Designing a minibinder against a MarR family transcriptional regulator

Our target is a MarR family transcriptional regulator, with this sequence: MSDKSAALFALTNSLQPVKRVWRQAATQIFANSGISMSLANLVVIVNRNAQGINQRDLAEEIGMNPGAMVRILDQGTEAEYLERRELSKDRRFKTICILPAGKKLADEIESSANKLRVQLMEDVSVEDIENATRVLRLLEARASNFLQEHIHEKK

The binder starts as: SEFHEQTEADFRRWKRDNLRDIATAEARIAASPGSLDAIDAAQELADGREDLGMTFFNYAAYKKYFVN

Predicted starting complex, target first:
Amino acid sequence: MSDKSAALFALTNSLQPVKRVWRQAATQIFANSGISMSLANLVVIVNRNAQGINQRDLAEEIGMNPGAMVRILDQGTEAEYLERRELSKDRRFKTICILPAGKKLADEIESSANKLRVQLMEDVSVEDIENATRVLRLLEARASNFLQEHIHEKK
Amino acid sequence: SEFHEQTEADFRRWKRDNLRDIATAEARIAASPGSLDAIDAAQELADGREDLGMTFFNYAAYKKYFVN
């Protein structure tokens, strides 16, 4: 077994645990605010789409069951974080837009997440962080290319 | 070797954490069905099941390709 093969195996196998624990840490930030992770995440995503985002695109970005998302949207609307707007005469295409209270909440969440990132990685150099990012982007791109070349093959 | 000992320790830890996360999510869903917390827990349950499956898959690959 080569040293490079062992290092690559460790790298790819660490991706799921890191994603899981980071998500759980972010959930603790939201728990301190007293709202659910699903609502907090939805408000953040709507805020990033200041022009508005339709429900289908929102469900796809969050990766949430459409029925469950409707329930979360109702809570966000009731709390006045979000509103549904009809930006065209077609009533079937409603757009979800951020409200001032939702923007404030989203900004606080993003600020807390930034503080946590800095705290966790305080003793790690910018160079190491940038190198890790570069390697992860290469892996993503090359794995995506592999999938593109093999999606329609029998495997 | 140190690589193999660390790898076995990692997989033991990951499996334990995956199972705990699944059990915790199941308990939250049972405690307040239909609540917003149950919606959050349902997502965590789905994530935990996927992670556990990947942990088993990767451990089998480790045993097959790195332990011979």

Every structure and binding outcome here is a computer prediction, with nothing measured.

Mutant 1. We begin with Glu44Gln, which is predicted to leave the binder about as able to bind as before. Glu44, in the binder's second helix, forms a salt bridge with target Arg23, while the neutral glutamine finds no lasting contact. Binder Asp51 picks up a bridge to the same arginine, which may compensate. The starting sequence remains our working design.

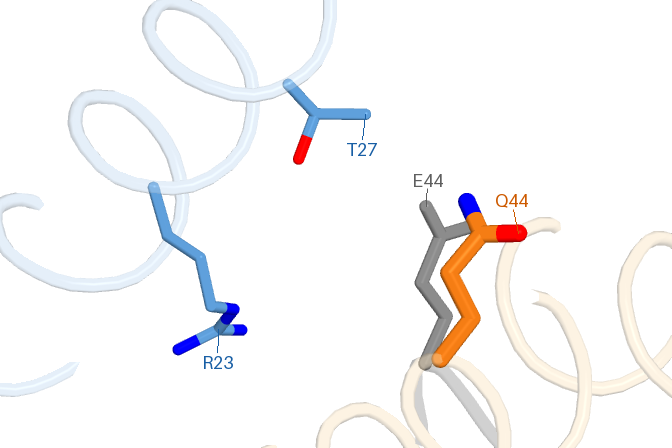
Glu44Gln near target Arg23 and Thr27, with the old side chain gray, the new one orange and target residues blue. Each close-up shows one of several predicted models, with close polar atoms joined by dashes; the description keeps to bonds found in a majority of the models.

Mutant 2. Now we combine Asp21Glu, Asp47Asn, Asp51Pro and Phe66Ala. By the model's reckoning, this is a far weaker binder than the working design, and it cannot be placed reliably on the target. The replacements alter salt-bridge partners of target Arg20 and Arg23, put proline inside a helix and remove a ring from target Ser5 and Phe9. We cannot apportion the blame, and we keep none.

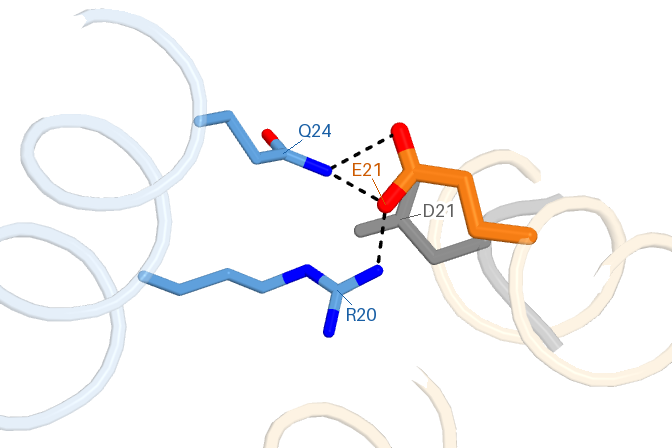
Asp21Glu with target Arg20 and Gln24.

Mutant 3. Phe66Met appears neutral for predicted binding. Near the end of the binder's second helix, Phe66 rests against target Ser5 and Phe9. Methionine holds on to Phe9 and reaches target Met1 and Ala6, suggesting that a flexible hydrophobic chain can stand in for the ring. With no gain, we stay with phenylalanine.

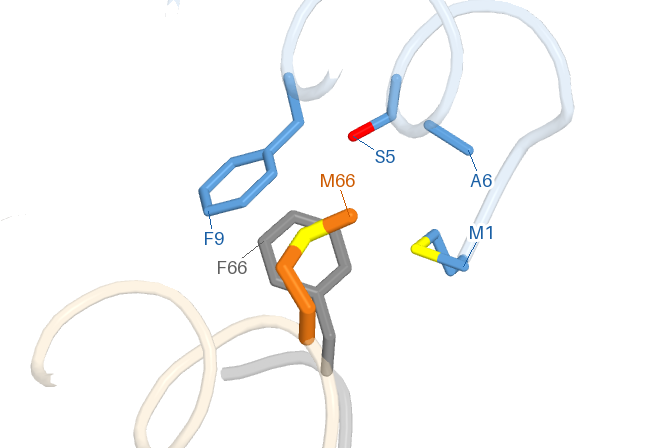
Phe66Met with target Met1, Ser5, Ala6 and Phe9.

Mutant 4. Asp47Gly looks like a wash in the predictions. Removing this second-helix side chain removes its salt bridge with target Arg23, and glycine offers nothing in return. Binder Glu44 still pairs with that arginine, so the acid at position 47 seems dispensable. The working design stands.

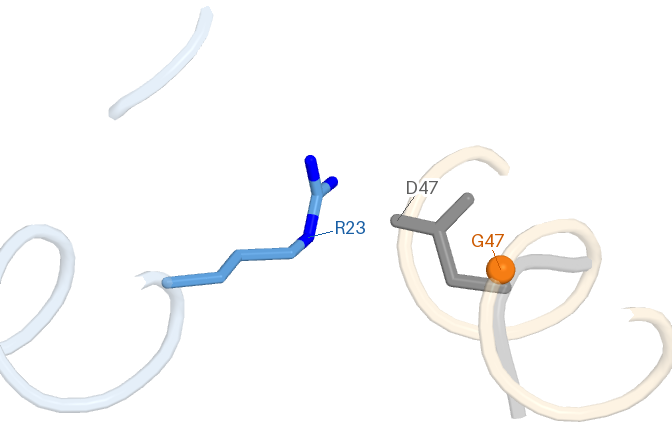
Asp47Gly with target Arg23.

Mutant 5. Asp51Lys is expected to make the binder bind worse, and it yields no dependable bound structure. Asp51, in the second helix, only brushes target Gln16 and Arg20, but we have seen it reach Arg23. A positive charge facing those arginines is probably repelled. We keep the aspartate.

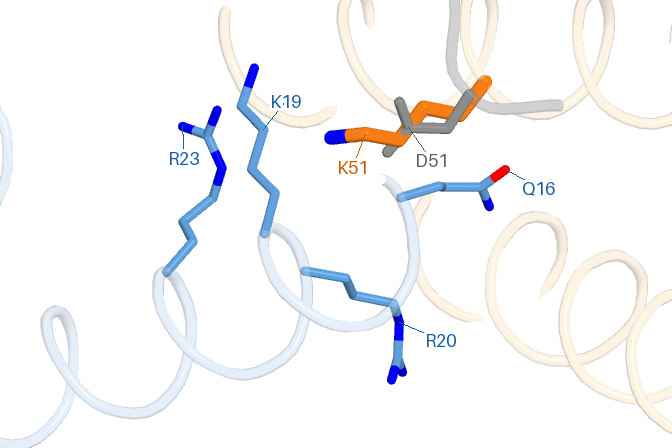
Asp51Lys with target Gln16, Lys19, Arg20 and Arg23.

Mutant 6. Tyr62Gln is predicted to reduce affinity relative to the working design. Tyr62, late in the binder's second helix, lies against target Phe9. With glutamine, the model no longer settles on a complex, plausibly because a smaller polar group covers that aromatic ring poorly. Tyrosine stays.

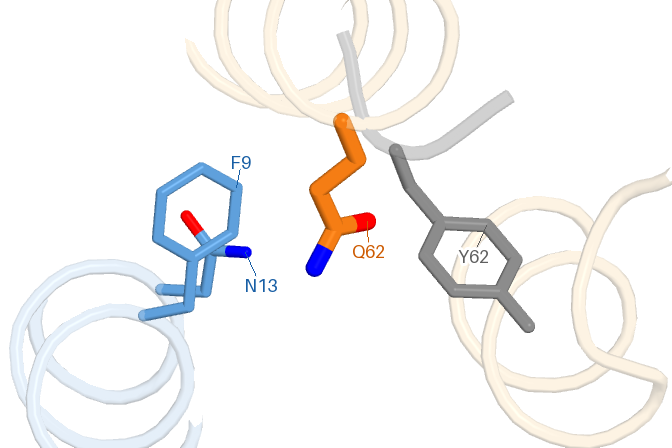
Tyr62Gln with target Phe9 and Asn13.

Mutant 7. Asp21Gln should, by prediction, leave the binder roughly as able to bind. In the first helix, Asp21 makes a salt bridge with target Arg20 and a hydrogen bond with target Gln24, whereas glutamine merely leans on the arginine. However, the binder's own Arg20 no longer sits close to the target's Arg20, and relief from that repulsion may offset the loss. We do not adopt it.

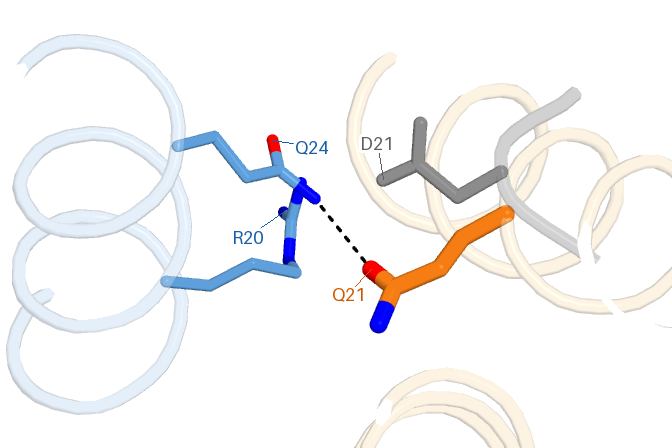
Asp21Gln with target Arg20 and Gln24.

Mutant 8. As the model sees it, the Asp17Glu variant is about as good a binder as the working design. Both acids form a salt bridge from the first helix to target Arg20. The flexible arginine presumably accommodates the extra carbon, and we leave Asp17 in place.

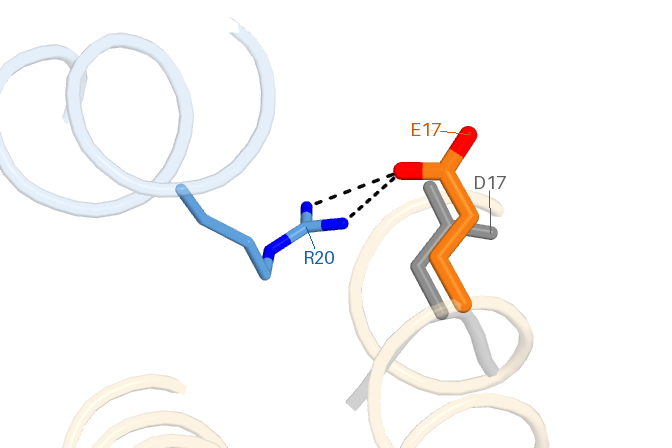
Asp17Glu with target Arg20.

Mutant 9. Together, His4Ser, Thr7Ile, Asn18Gln and Ile39Ala appear to compromise predicted binding, leaving the binder's placement uncertain. The first three positions, all in the first helix, have little or no contact with the target. Ile39, in the second, nestles against target Arg71 and Ile72, so losing its hydrophobic bulk is a natural suspect, though not an isolated one. We discard the set.

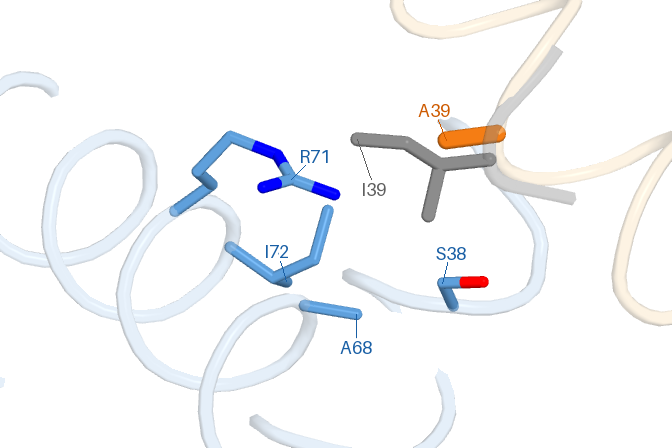
Ile39Ala with target Ser38, Ala68, Arg71 and Ile72.

Mutant 10. Asp40Leu looks like a step backward in the calculation, which gives no trustworthy complex. From the second helix, Asp40 touches target Ser36 and Met37 and hydrogen-bonds to the backbone of Met37 and Ser38, as well as to Ser38's side chain. Leucine's side chain can make none of those bonds, which likely explains the decline. Asp40 remains.

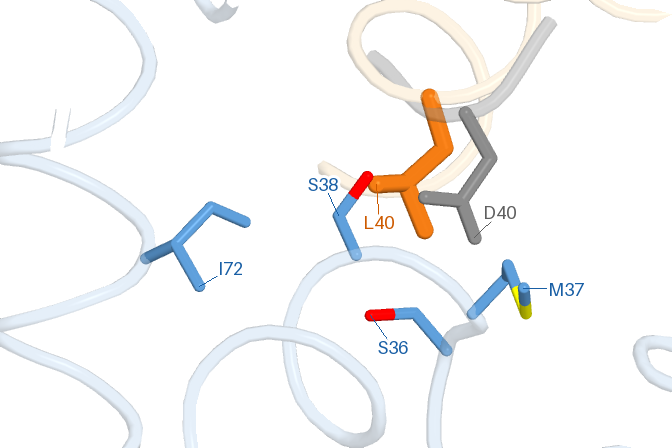
Asp40Leu, laid onto the earlier design's pose, with target Ser36, Met37, Ser38 and Ile72.

Mutant 11. Phe11Leu makes the binder bind better, according to the prediction. Its own contacts hardly explain this: in the first helix, phenylalanine grazes target Phe9 and Asn13, and leucine grazes only Asn13. Elsewhere, binder Phe3 reaches target Phe9, binder Asp51 engages target Arg20 and Arg23, and the two chains' Arg20 residues move apart. Perhaps the smaller side chain lets the binder seat differently. This becomes our working design.

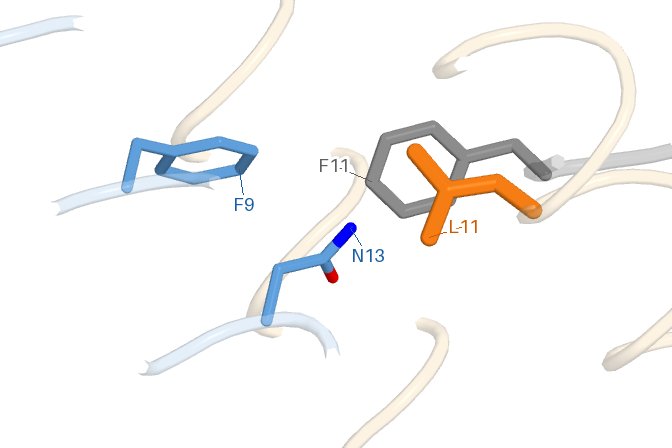
Phe11Leu with target Phe9 and Asn13.

Mutant 12. The combination of Leu36Met, Asp51Tyr, Asn58His and Phe66Leu, all in the second helix, is predicted to lower affinity. Met36 adds target Ser36 and Ile72 to its contact with Gln75, and His58 preserves the hydrogen bond to target Asn13. But Tyr51 gives up the bridge to target Arg23, Leu66 lets go of the patch around target Phe9, and binder Asp17 loses its bridge to target Arg20. Those losses may outweigh the additions, although no single replacement is tested here. We carry none forward.

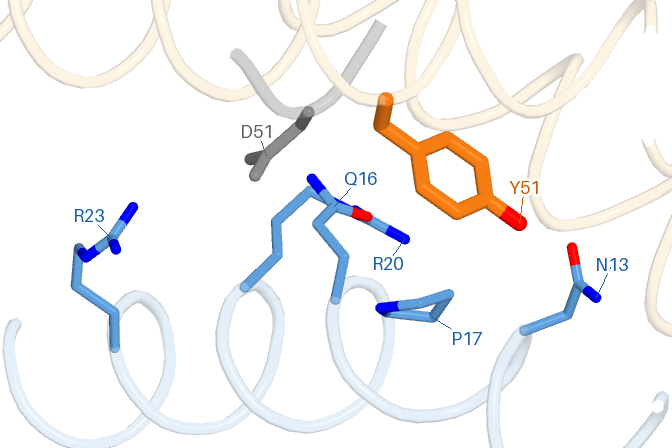
Asp51Tyr with target Asn13, Gln16, Pro17, Arg20 and Arg23.

Mutant 13. Trp14Tyr is predicted to leave the binder better able to bind. Either ring extends from the first helix onto target Asn13 and Pro17, so the difference may lie in how the neighbors settle. With the smaller ring, binder Thr7 meets target Phe9, binder Asp17 lies against target Arg20, and binder Asn18 hydrogen-bonds to target Gln16. Tyr14 joins Leu11 in the working design.

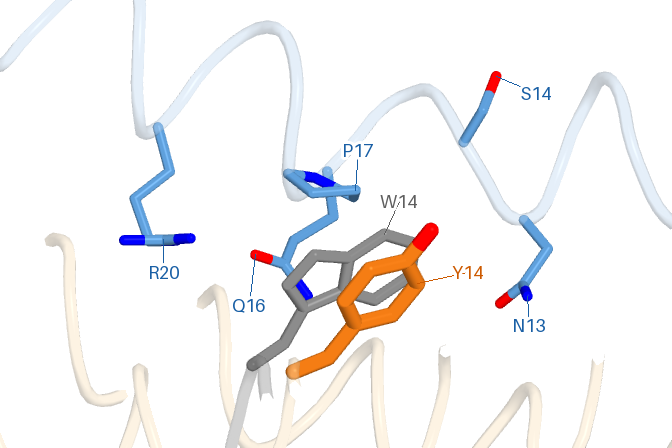
Trp14Tyr with target Asn13, Ser14, Gln16, Pro17 and Arg20.

Mutant 14. In the model's estimation, Asp47Glu gives a binder on a par with the working design. The longer acid still lies along target Arg23, but its salt bridge moves to target Lys19. One charge pair replaces another with no evident profit, so we keep Asp47.

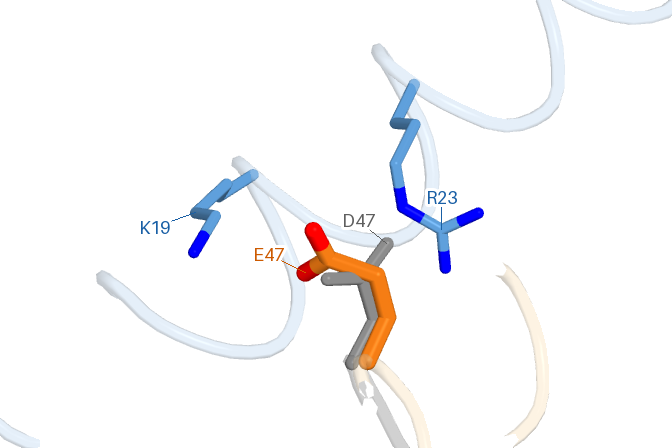
Asp47Glu with target Lys19 and Arg23.

Mutant 15. Taken together, His4Ser, Asp17Asn, Asp37Ala and Asp47Phe appear to damage predicted binding severely, and no convincing complex emerges. Binder His4 scarcely meets target Met1, and binder Asp37 has no regular partner, but Asp17 and Asp47 bridge to target Arg20 and Arg23. Removing three acids at once may be too much against this positively charged surface, though their separate effects are unknown. The working design is unchanged.

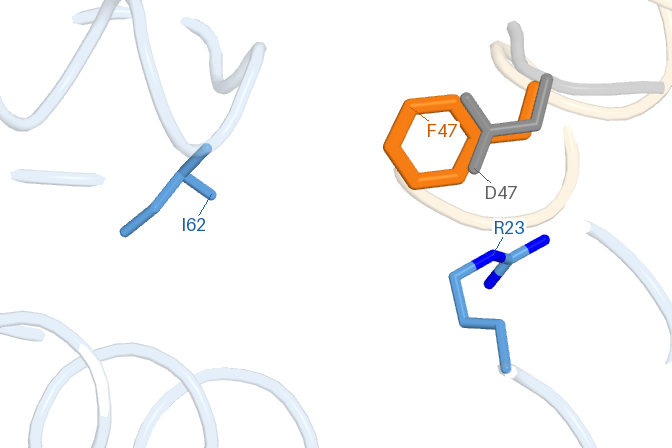
Asp47Phe with target Arg23 and Ile62.

Mutant 16. Asn18Asp looks like a setback in the predictions. This first-helix position trades its hydrogen bond with target Gln16 for a salt bridge with target Arg20, while binder Asp17 loses its packing against that arginine. With Asp17 and Asp21 already serving it, another acid may simply compete. We retain Asn18.

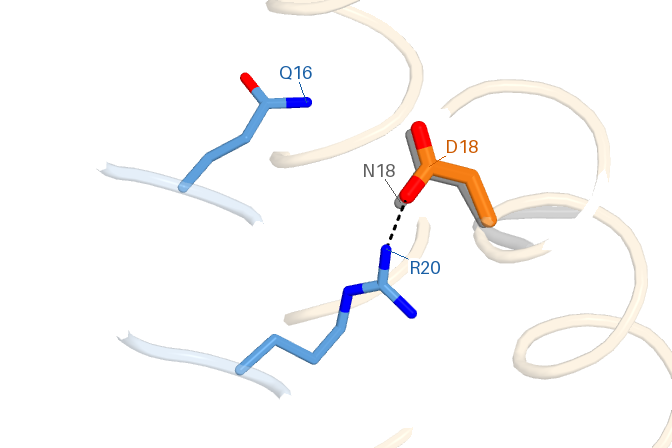
Asn18Asp with target Gln16 and Arg20.

Mutant 17. Asn58Asp is computed to make the binder bind much worse, with no reliable arrangement of the two chains. Asn58, in the second helix, sits against target Asn13 and hydrogen-bonds to it. Aspartate has nearly the same shape but lacks the amide's hydrogen-bond donor, and it may bury a charge without a partner. We keep asparagine.

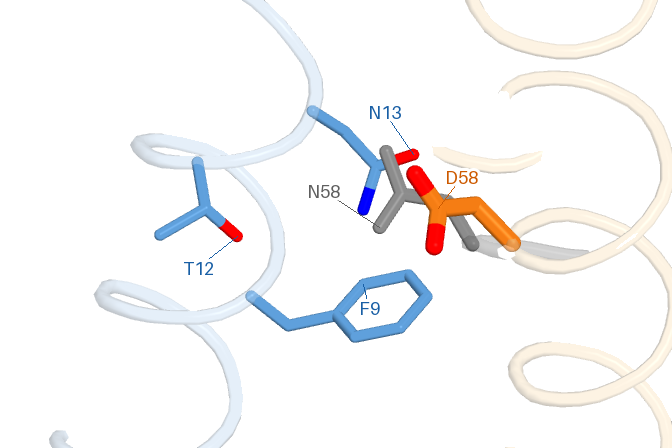
Asn58Asp with target Phe9, Thr12 and Asn13.

Mutant 18. Thr7Val, Leu36Ile, Ala41Gly and Asp47Phe are jointly predicted to enhance affinity. Val7 keeps the contact with target Phe9, now with a wholly nonpolar side chain. Position 36 shifts from target Gln75 to Ile72, a reasonable hydrophobic match, and position 41 stays out of contact. Phe47 gives up the salt bridge but still lies against target Arg23, as aromatic rings often do with arginine. Binder Gln43 also gains a hydrogen bond to the backbone of target Ile62. No one replacement can take the credit, but Phe47 evidently need not cause the decline seen in mutant 15. We adopt all four.

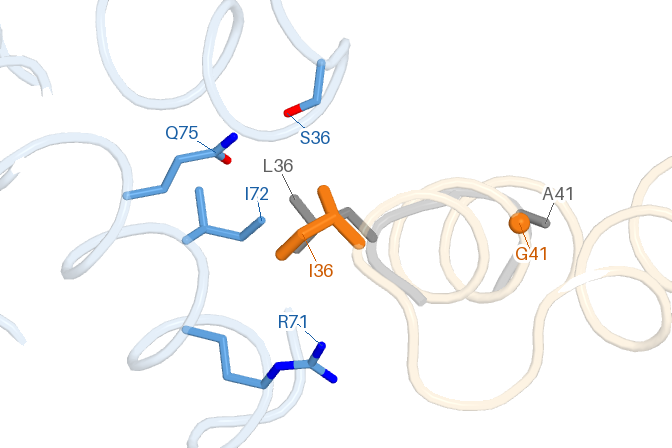
Leu36Ile and Ala41Gly with target Ser36, Arg71, Ile72 and Gln75.

That gives us the best design overall, carrying Thr7Val, Phe11Leu, Trp14Tyr, Leu36Ile, Ala41Gly and Asp47Phe. It is predicted to bind far better than the start, through a confidently modelled interface.

Its sequence is: SEFHEQVEADLRRYKRDNLRDIATAEARIAASPGSIDAIDGAQELAFGREDLGMTFFNYAAYKKYFVN

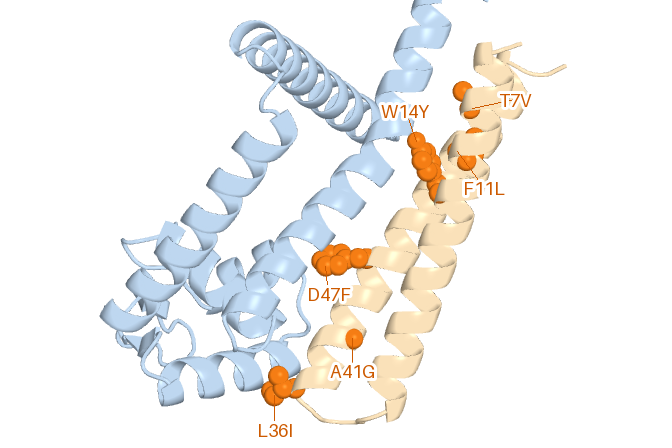
The final complex, with the target pale blue, the binder pale orange and side chains that differ from the start as orange spheres.

So what does this target want? The predictions favor hydrophobic cover at both ends of the interface. At one end, binder Phe3, Val7, Tyr62 and Phe66 gather around target Ala6 and Phe9, with methionine an acceptable alternative at 66. At the other, binder Ile36 and Ile39 meet target Ile72, beside the hydrogen bonds that binder Asp40 makes to target Met37 and Ser38.

Between those ends, they favor acids at binder positions 17 and 51, facing target Arg20 and Arg23, while the acids at 21, 44 and 47 can each be spared individually. Neutral amides suit binder positions 18 and 58, opposite target Gln16 and Asn13. In the first helix, leucine is preferred to phenylalanine at 11, and tyrosine to tryptophan at 14.

The predictions argue against lysine at binder position 51, leucine at 40, glutamine at 62 and aspartate at 18 or 58. Even beside a positively charged target, they favor keeping those neutral hydrogen bonds over adding more negative charge.